# Mutating a nanobody against a Marinococcus HPr protein

The target was an HPr family phosphocarrier protein from Marinococcus.

Target sequence: MREVIVNIDSKQTISELSNLLQPFKAEVYLRKASEGNVQEINLKSFLGLVSTRLENGERVYLLAEGEDKEKALDAVEEYLS

Starting nanobody, numbered sequentially rather than by an antibody scheme: QVQLQESGGGLVQAGGSLRLSCTVSGRTYFVLSLGWFRQAAGKGREFVAAMSKYDDDTYHTDSVKGRFTISKDSAKNTMYLQMNSLKPEDTAVYYCAHAYKPDVTTRESDYPNWGQGTQVTVSS

Backbone model:
């Protein structure tokens, strides 16, 4: 599990994560606190990303499962940091 | 878009060395692997070497193993091809290219975007 503080610039969008991740075999999940609960999103899901409001400064946690999970986590961490 | 710029080509005597560079710019988040191809006069493009962006996974075609080494400097968004023990048959235009696949690939069709190429000429 990796901790990331969301920090994207104006040239990036959160929804592009689903496109970035499609070539990877791994499934990548993002967890964040939401009103006393933990929300988990599959980052390959365009609809999940669009329905979730991620803002700069939020603390999130990344997890992945699959053969290339470390590469996928590296790519997401770079994108979000 | 992604832009690729090769440099470091030139004329060298057989047995000599050259180091090619490929600088990557633009939408670099989506560049997941990089490769070198070459094209000798009158021939098709052939794969030389490739590497993954996010690990040290590399692959070299058999004819260059032990002589050529692909590497990267992530801070400079630059890939290198160190070419040692050069032979006249290494004479070609060398192209760098990128793929949207995280695993290294030798297939030309997996590389949608290419540099302009740099000429390497090895004299006997």
């Amino acid at each position: 599990m990796r901790e990331v503080i969301v920090n994207i610039d104006s040239k990036q969008t959160i929804s592009e994560l689903s496109n970035l991740l499609q070539p990877f075999k791994a499934e990548v999940y993002l967890r964040k606190a939401s009103e006393g609960n933990v929300q988990e999103i599959n980052l390959k899901s365009f609809l999940g990303l669009v329905s979730t409001r991620l803002e700069n400064g939020e603390r999130v946690y990344l997890l992945a499962e699959g053969e290339d999970k470390e590469k996928a986590l590296d790519a997401v961490e770079e994108y979000l940091s | 878009q992604v832009q690729l710029q090769e440099s470091g080509g030139g004329l060298v005597q057989a047995g000599g060395s050259l180091r090619l560079s490929c600088t990557v710019s633009g939408r670099t988040y989506f560049v997941l692997s990089l490769g070198w191809f070459r094209q000798a006069a009158g021939k098709g493009r052939e794969f030389v070497a490739a590497m993954s962006k996010y690990d040290d996974d590399t692959y070299h075609t058999d004819s260059v193993k032990g002589r050529f080494t692909i590497s990267k400097d992530s801070a400079k968004n630059t890939m290198y091809l160190q070419m040692n023990s050069l032979k006249p048959e290494d004479t070609a235009v060398y192209y760098c290219a990128h793929a949207y696949k995280p695993d290294v690939t030798t297939r030309e069709s997996d590389y949608p975007n290419w540099g302009q190429g740099t000429q390497v000429t090895v004299s006997s």

Every structure and outcome here reflects a computed prediction of the interface, not a laboratory measurement.

## Y29R

The mutant carrying Y29R fell far below its parent, the starting nanobody, in predicted binding. In the parent, Tyr29 of CDR1 lay against target Gln12, Glu78 and Tyr79. Arginine might in principle have paired with that glutamate, but the mutant could not be placed reliably on the target. A flexible, charged chain was apparently a poor substitute for the flat ring.

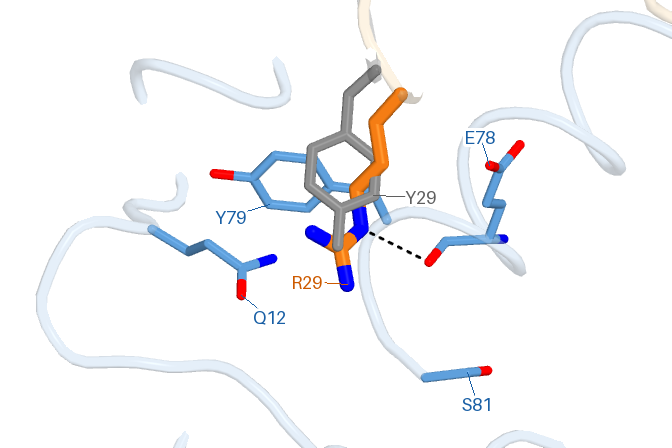
Y29R is shown near target Gln12, Glu78 and Tyr79, with the old side chain in gray, the new one in orange and target residues in blue. The close-ups each come from a single predicted structure, whose polar contacts are dashed; the text counts only contacts that most of the models share.

## S52T

With S52T, the modelled complex stayed about as strong as before. Ser52 in CDR2 only grazed target Lys71, and threonine, larger by a methyl group, made no lasting contact. Elsewhere, binder Arg27 gained a hydrogen bond to the backbone of target Lys11, without evident benefit. The parent was kept.

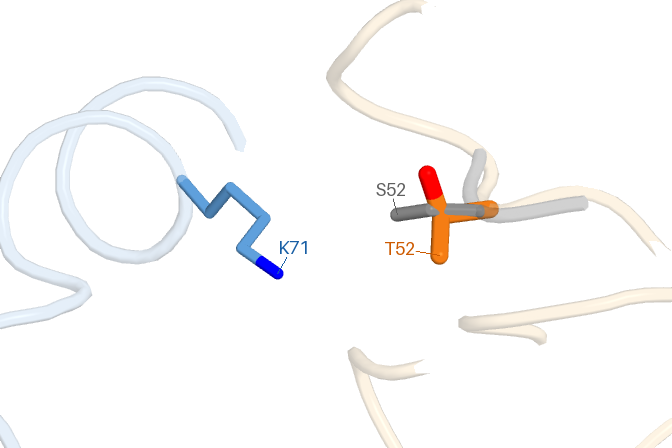
S52T is shown beside target Lys71.

## Y29E

Predicted binding of the Y29E mutant was weaker than that of the parent. The ring that had rested on target Gln12, Glu78 and Tyr79 was again gone, and no dependable binding geometry emerged. Repulsion from target Glu78 was possible, but since both charges had now fared poorly here, lost aromatic packing was the simpler inference.

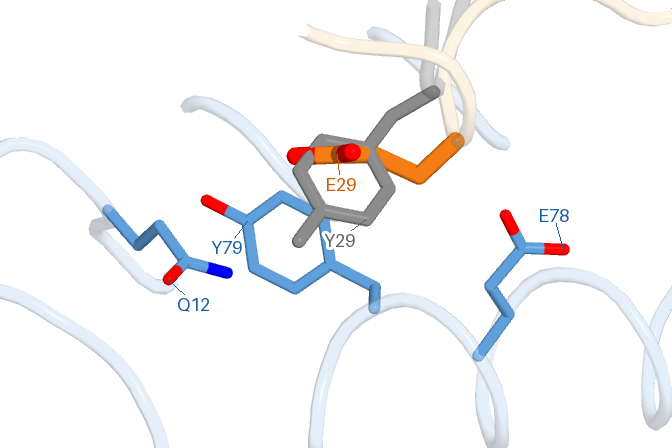
Y29E is shown with target Gln12, Glu78 and Tyr79.

## R27H and Y54F

Once R27H and Y54F were introduced, the nanobody was predicted to bind much as before. In CDR1, Arg27 had formed a salt bridge with target Glu16, whereas His27 found no consistent partner. In CDR2, Tyr54 had packed against target Lys71, Asp74, Ala75 and Glu78 and hydrogen-bonded to Glu78. Phe54, lacking the hydroxyl, lost Glu78, kept the others and reached target Phe24. The mutations might each have been harmless or might have offset one another. Neither was carried forward from this mutant.

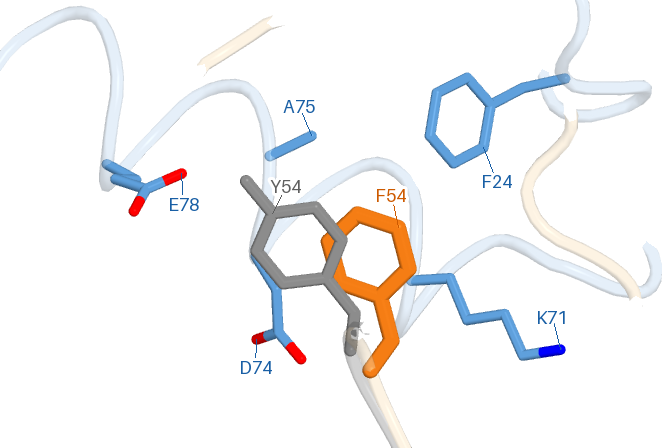
Y54F is shown among target Phe24, Lys71, Asp74, Ala75 and Glu78.

## Y29I and K53N

Together, Y29I and K53N were highly unfavorable for predicted binding. Both original residues had engaged target Glu78, Tyr29 by packing and Lys53 of CDR2 by a salt bridge. Isoleucine is hydrophobic but has no flat face, and asparagine is shorter than lysine and uncharged. The mutant's placement was uncertain, and the loss could not be divided between the mutations.

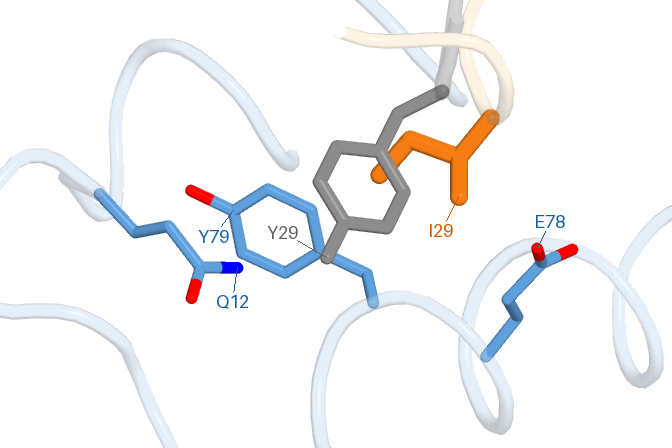
Y29I is shown with target Gln12, Glu78 and Tyr79.

## Y54R

The nanobody carrying Y54R greatly underperformed the parent in computed binding. Tyr54 had lain along the target helix bearing Lys71, Asp74, Ala75 and Glu78. Although the acidic residues there might have attracted arginine, no trustworthy arrangement of the complex was found. The site seemed to need a ring against the helix more than another positive charge.

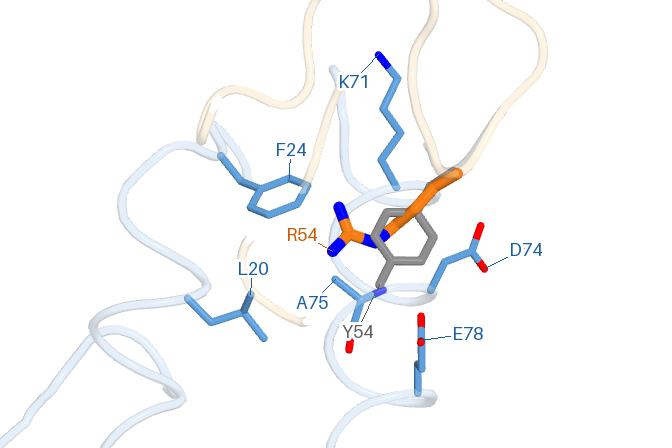
Y54R, laid onto the parent's pose, is shown with target Leu20, Phe24, Lys71, Asp74, Ala75 and Glu78.

## Y100H

Owing to Y100H, the modelled complex strengthened greatly. Tyr100 in CDR3 had only brushed target Pro23. His100 packed against target Leu20 and Pro23 and hydrogen-bonded to the Leu20 backbone, while binder Leu32 lost its contact with Pro23. The smaller ring probably fitted closer to the helix, bringing a ring nitrogen within reach of the main chain. This mutant became the parent.

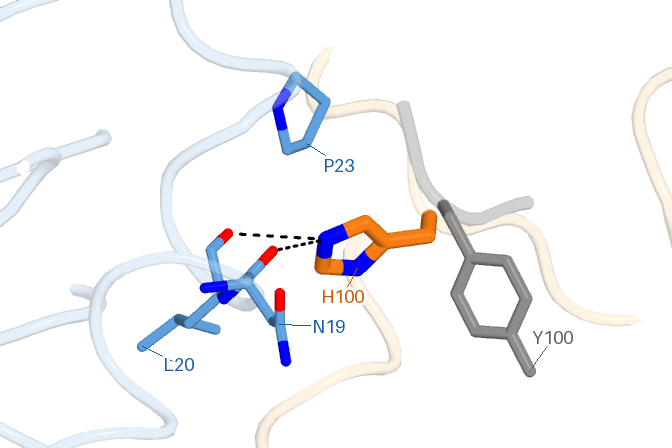
Y100H is shown with target Asn19, Leu20 and Pro23.

## K101L

For the K101L mutant, predicted binding was on par with that of the parent. Lys101 in CDR3 made only glancing contact with target Pro23, and leucine did the same. A hydrophobic side chain presumably had little surface to bury here, and the mutation was not kept.

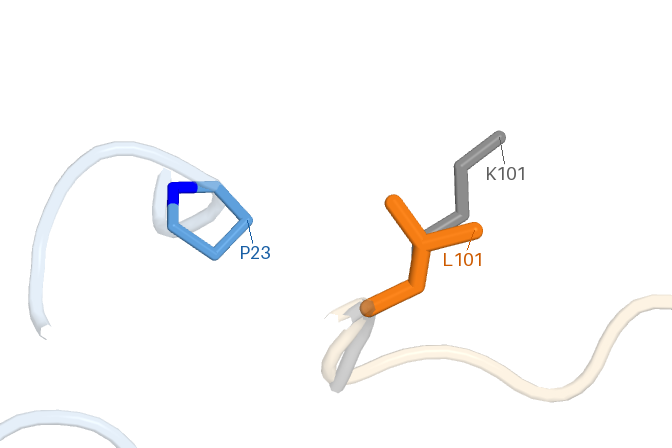
K101L is shown beside target Pro23.

## R27Y and T28I

With R27Y and T28I in CDR1, the nanobody was predicted to bind more tightly. The salt bridge from Arg27 to target Glu16 gave way to Tyr27 packing against target Lys11 and Gln12 and hydrogen-bonding to target Tyr79. Thr28 had made no stable contact, and Ile28 only skimmed target Glu78. Binder Phe30 also lost its contact with target Glu16.

The contacts suggested a role for tyrosine's combination of ring and hydroxyl, but neither mutation was tested alone. Both joined Y100H in the new parent.

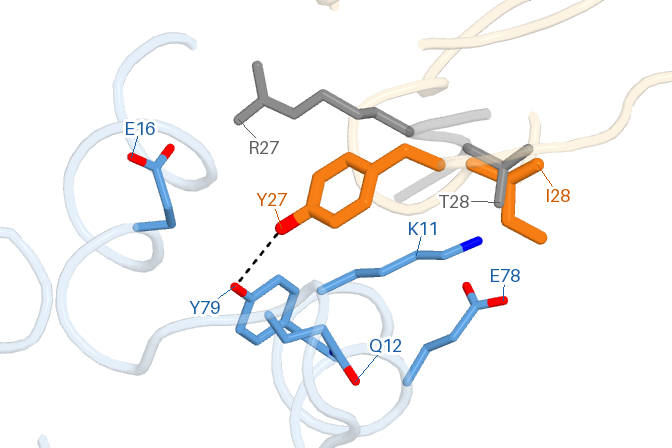
R27Y and T28I are shown with target Lys11, Gln12, Glu16, Glu78 and Tyr79.

## Y29R and D103G

The pairing of Y29R with D103G was strongly unfavorable for computed binding. It removed the Tyr29 ring and the salt bridge from Asp103 of CDR3 to target Lys71, leaving no reliable model of the complex. Y29R alone had been very damaging in the starting nanobody, so this result did not establish how much Asp103 mattered.

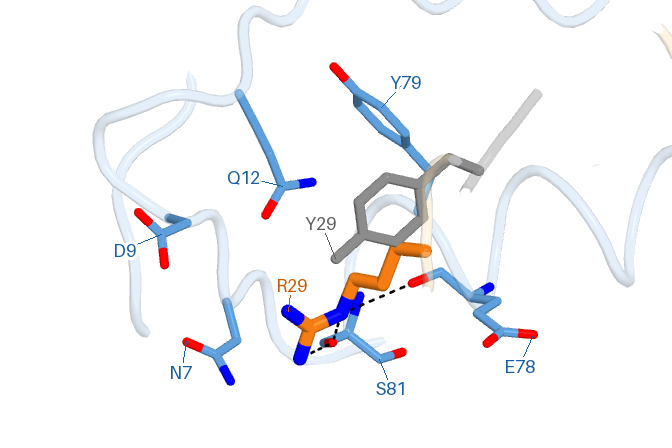
Y29R is shown with target Asn7, Asp9, Gln12, Glu78, Tyr79 and Ser81.

## L32N

The mutant bearing L32N trailed the parent by a wide margin in predicted binding. Leu32 in CDR1 had rested against target Phe24, and with asparagine the nanobody had no well-defined position. A polar amide is costly to bury without hydrogen-bonding partners, which may explain why it could not replace a similarly sized leucine beside a phenyl ring.

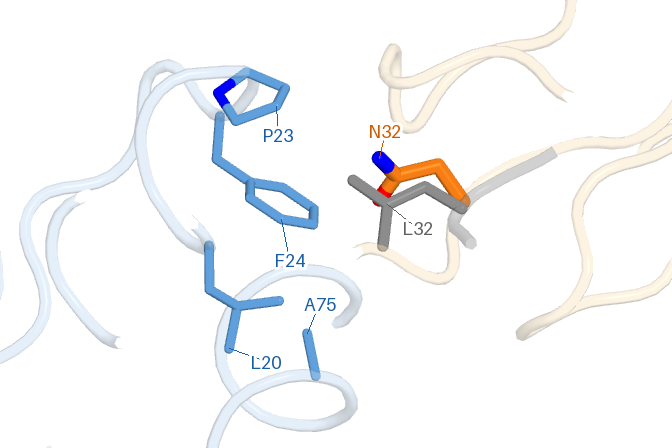
L32N is shown with target Leu20, Pro23, Phe24 and Ala75.

## Y54V

As a result of Y54V, the predicted complex weakened sharply. In this parent, Tyr54 lay against target Lys71, Asp74 and Ala75 and hydrogen-bonded to Glu78. The mutant's geometry was too uncertain to assign contacts, but short, branched valine probably could not span the same surface. Hydrophobic character alone seemed insufficient.

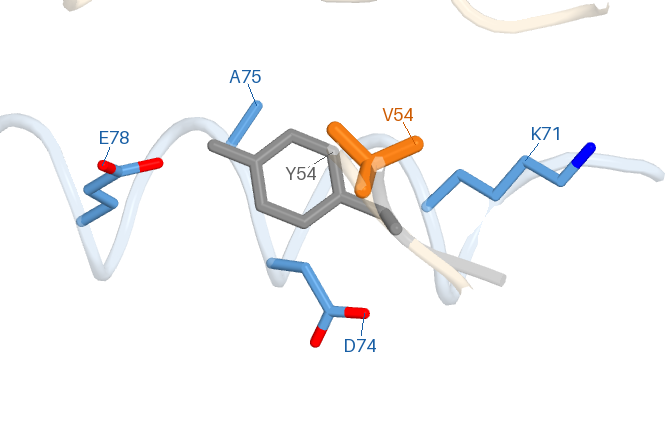
Y54V is shown with target Lys71, Asp74, Ala75 and Glu78.

## Y54F

Assessed as a single mutation, Y54F gave stronger predicted binding than the parent. Phe54 kept the packing against target Lys71, Asp74 and Ala75, and it packed against Glu78 in place of the hydrogen bond. Set beside the arginine and valine mutants, this suggested that the ring was the useful part of tyrosine. The hydroxyl may not have repaid the cost of shedding its water.

The earlier neutral result had included R27H and come from a different parent, either of which could have masked a gain. Y54F was carried forward.

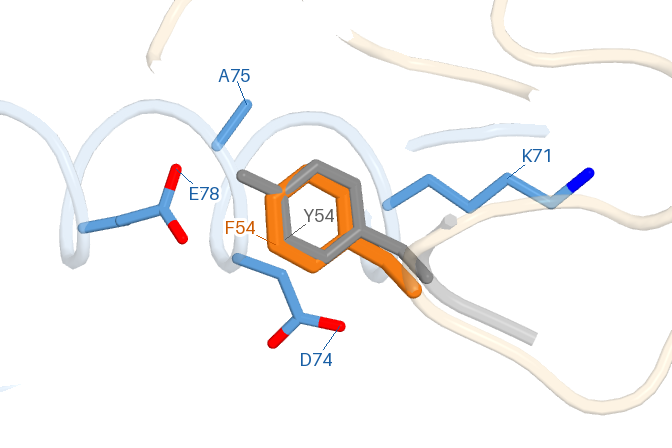
Y54F is shown with target Lys71, Asp74, Ala75 and Glu78.

## D55F

After D55F, the nanobody was expected to bind far more loosely. Asp55 in CDR2 had both packed against target Lys71 and formed a salt bridge with it. Phenylalanine preserved only the packing, which suggested that the negative charge was the valuable feature here.

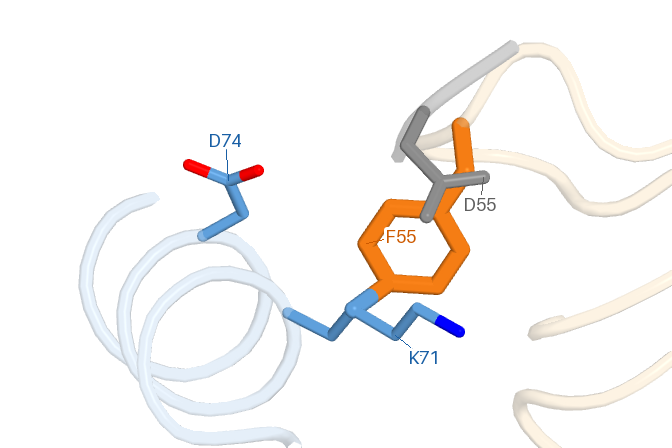
D55F is shown with target Lys71 and Asp74.

## F30M

F30M was unfavorable for predicted binding. Phe30 in CDR1 had covered target Asn19 and Leu20, whereas Met30 contacted Glu16 and Leu20. Binder His100 gained a hydrogen bond to the backbone of target Asn19, but this did not make up the difference. The contacts alone did not explain the loss, though a rigid ring may have suited this helix better than a flexible chain.

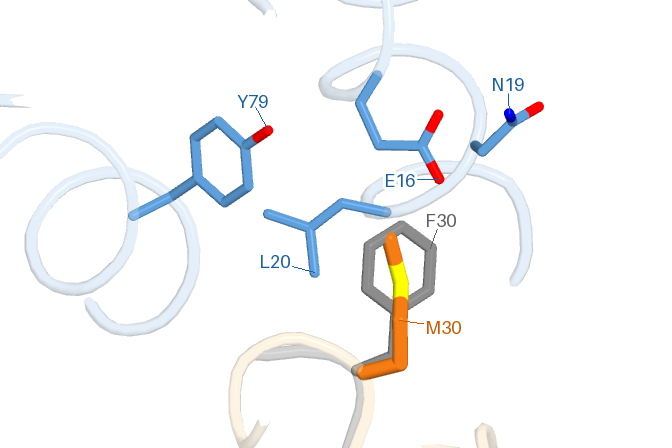
F30M is shown with target Glu16, Asn19, Leu20 and Tyr79.

## Y27Q

The nanobody with Y27Q fell well short of the parent, showing a large loss of modelled binding. Tyr27 had leaned on target Lys11 and hydrogen-bonded to target Tyr79. Gln27 held no persistent contact, and binder Phe54 also lost its packing against target Glu78. Glutamine can form hydrogen bonds too, so the ring was probably important for both packing and positioning the polar group.

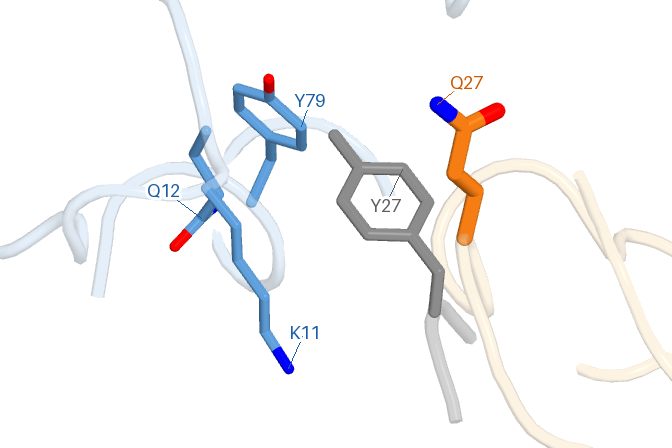
Y27Q is shown with target Lys11, Gln12 and Tyr79.

## D57E

D57E left the predicted strength of the complex about unchanged. Asp57 in CDR2 had not engaged the target steadily, while the longer glutamate formed a salt bridge with target Lys71. That lysine was already paired with binder Asp55 and Asp103, so another acid may have had little to add. The parent was retained.

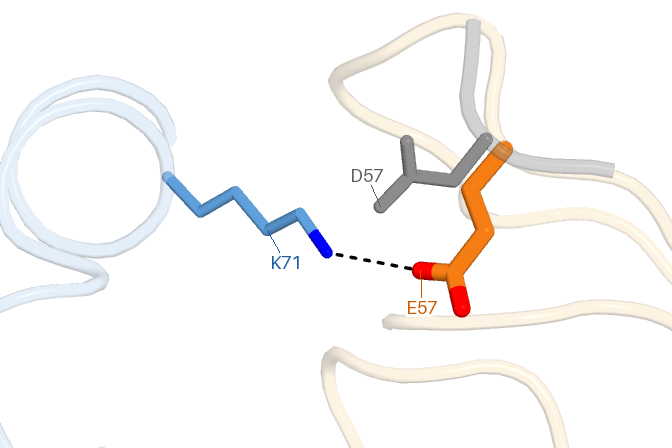
D57E is shown beside target Lys71.

## P102F

The computed binding of the P102F mutant was far weaker than that of the parent. Pro102 in CDR3 had sat against target Pro23 and Phe24, with its backbone hydrogen-bonded to target Lys71. Phe102 packed against target Phe24, Asp68 and Lys71, but that hydrogen bond disappeared, as did the salt bridge from binder Asp103 to Lys71. Binder Leu32 regained contact with target Pro23. Replacing compact, rigid proline with a bulky ring probably disturbed the loop shape that supported the polar contacts.

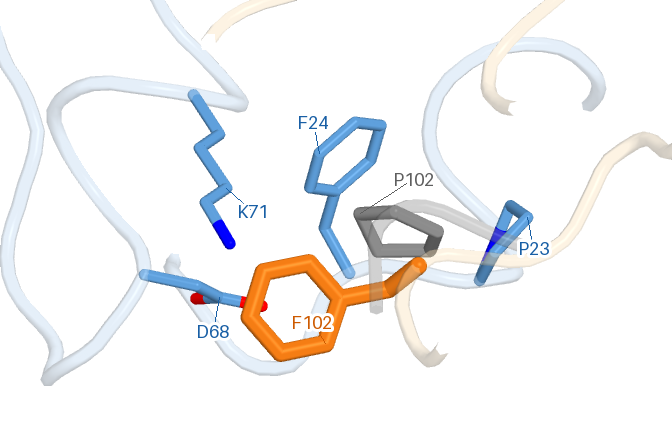
P102F is shown with target Pro23, Phe24, Asp68 and Lys71.

## R27Y, T28I, Y54F and Y100H combined

The best design carried R27Y, T28I, Y54F and Y100H. It was predicted to bind far better than the starting nanobody, and its interface was modelled with confidence.

Final sequence: QVQLQESGGGLVQAGGSLRLSCTVSGYIYFVLSLGWFRQAAGKGREFVAAMSKFDDDTYHTDSVKGRFTISKDSAKNTMYLQMNSLKPEDTAVYYCAHAHKPDVTTRESDYPNWGQGTQVTVSS

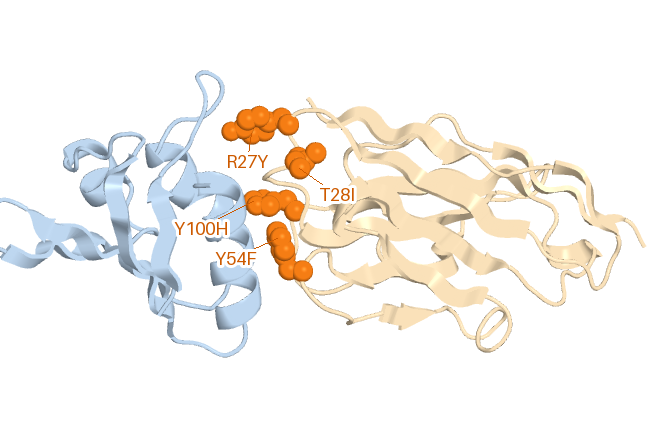
The whole final complex is shown with the target in pale blue, the binder in pale orange and the side chains changed by R27Y, T28I, Y54F and Y100H as orange spheres.

## What the predictions favored

The predictions favored rings fitted to the target's helices and neighboring loops. In CDR1, these were Tyr27 at target Lys11 and Tyr79 (introduced together with Ile28), Tyr29 across target Gln12, Glu78 and Tyr79, and Phe30 on target Asn19 and Leu20. Binder position 54 did best with phenylalanine along the helix from target Lys71 to Glu78. The largest gain came from histidine at binder position 100, which combined packing with a hydrogen bond to the backbone of target Leu20.

Around these rings, the preferred design kept nonpolar Leu32 and compact Pro102 against target Phe24, and acidic Asp55 at target Lys71. It also retained the salt bridges from binder Asp103 to target Lys71 and from binder Lys53 to target Glu78, although neither binder residue was mutated alone.

The predictions argued against replacing the rings at binder positions 27, 29, 30 and 54 with nonaromatic chains, even where a new charge looked complementary. They also disfavored making position 32 polar, removing the acid at 55 or putting a bulky residue at 102. Mutations at the peripheral binder positions 52, 57 and 101 made little difference to predicted binding, even when one added a salt bridge.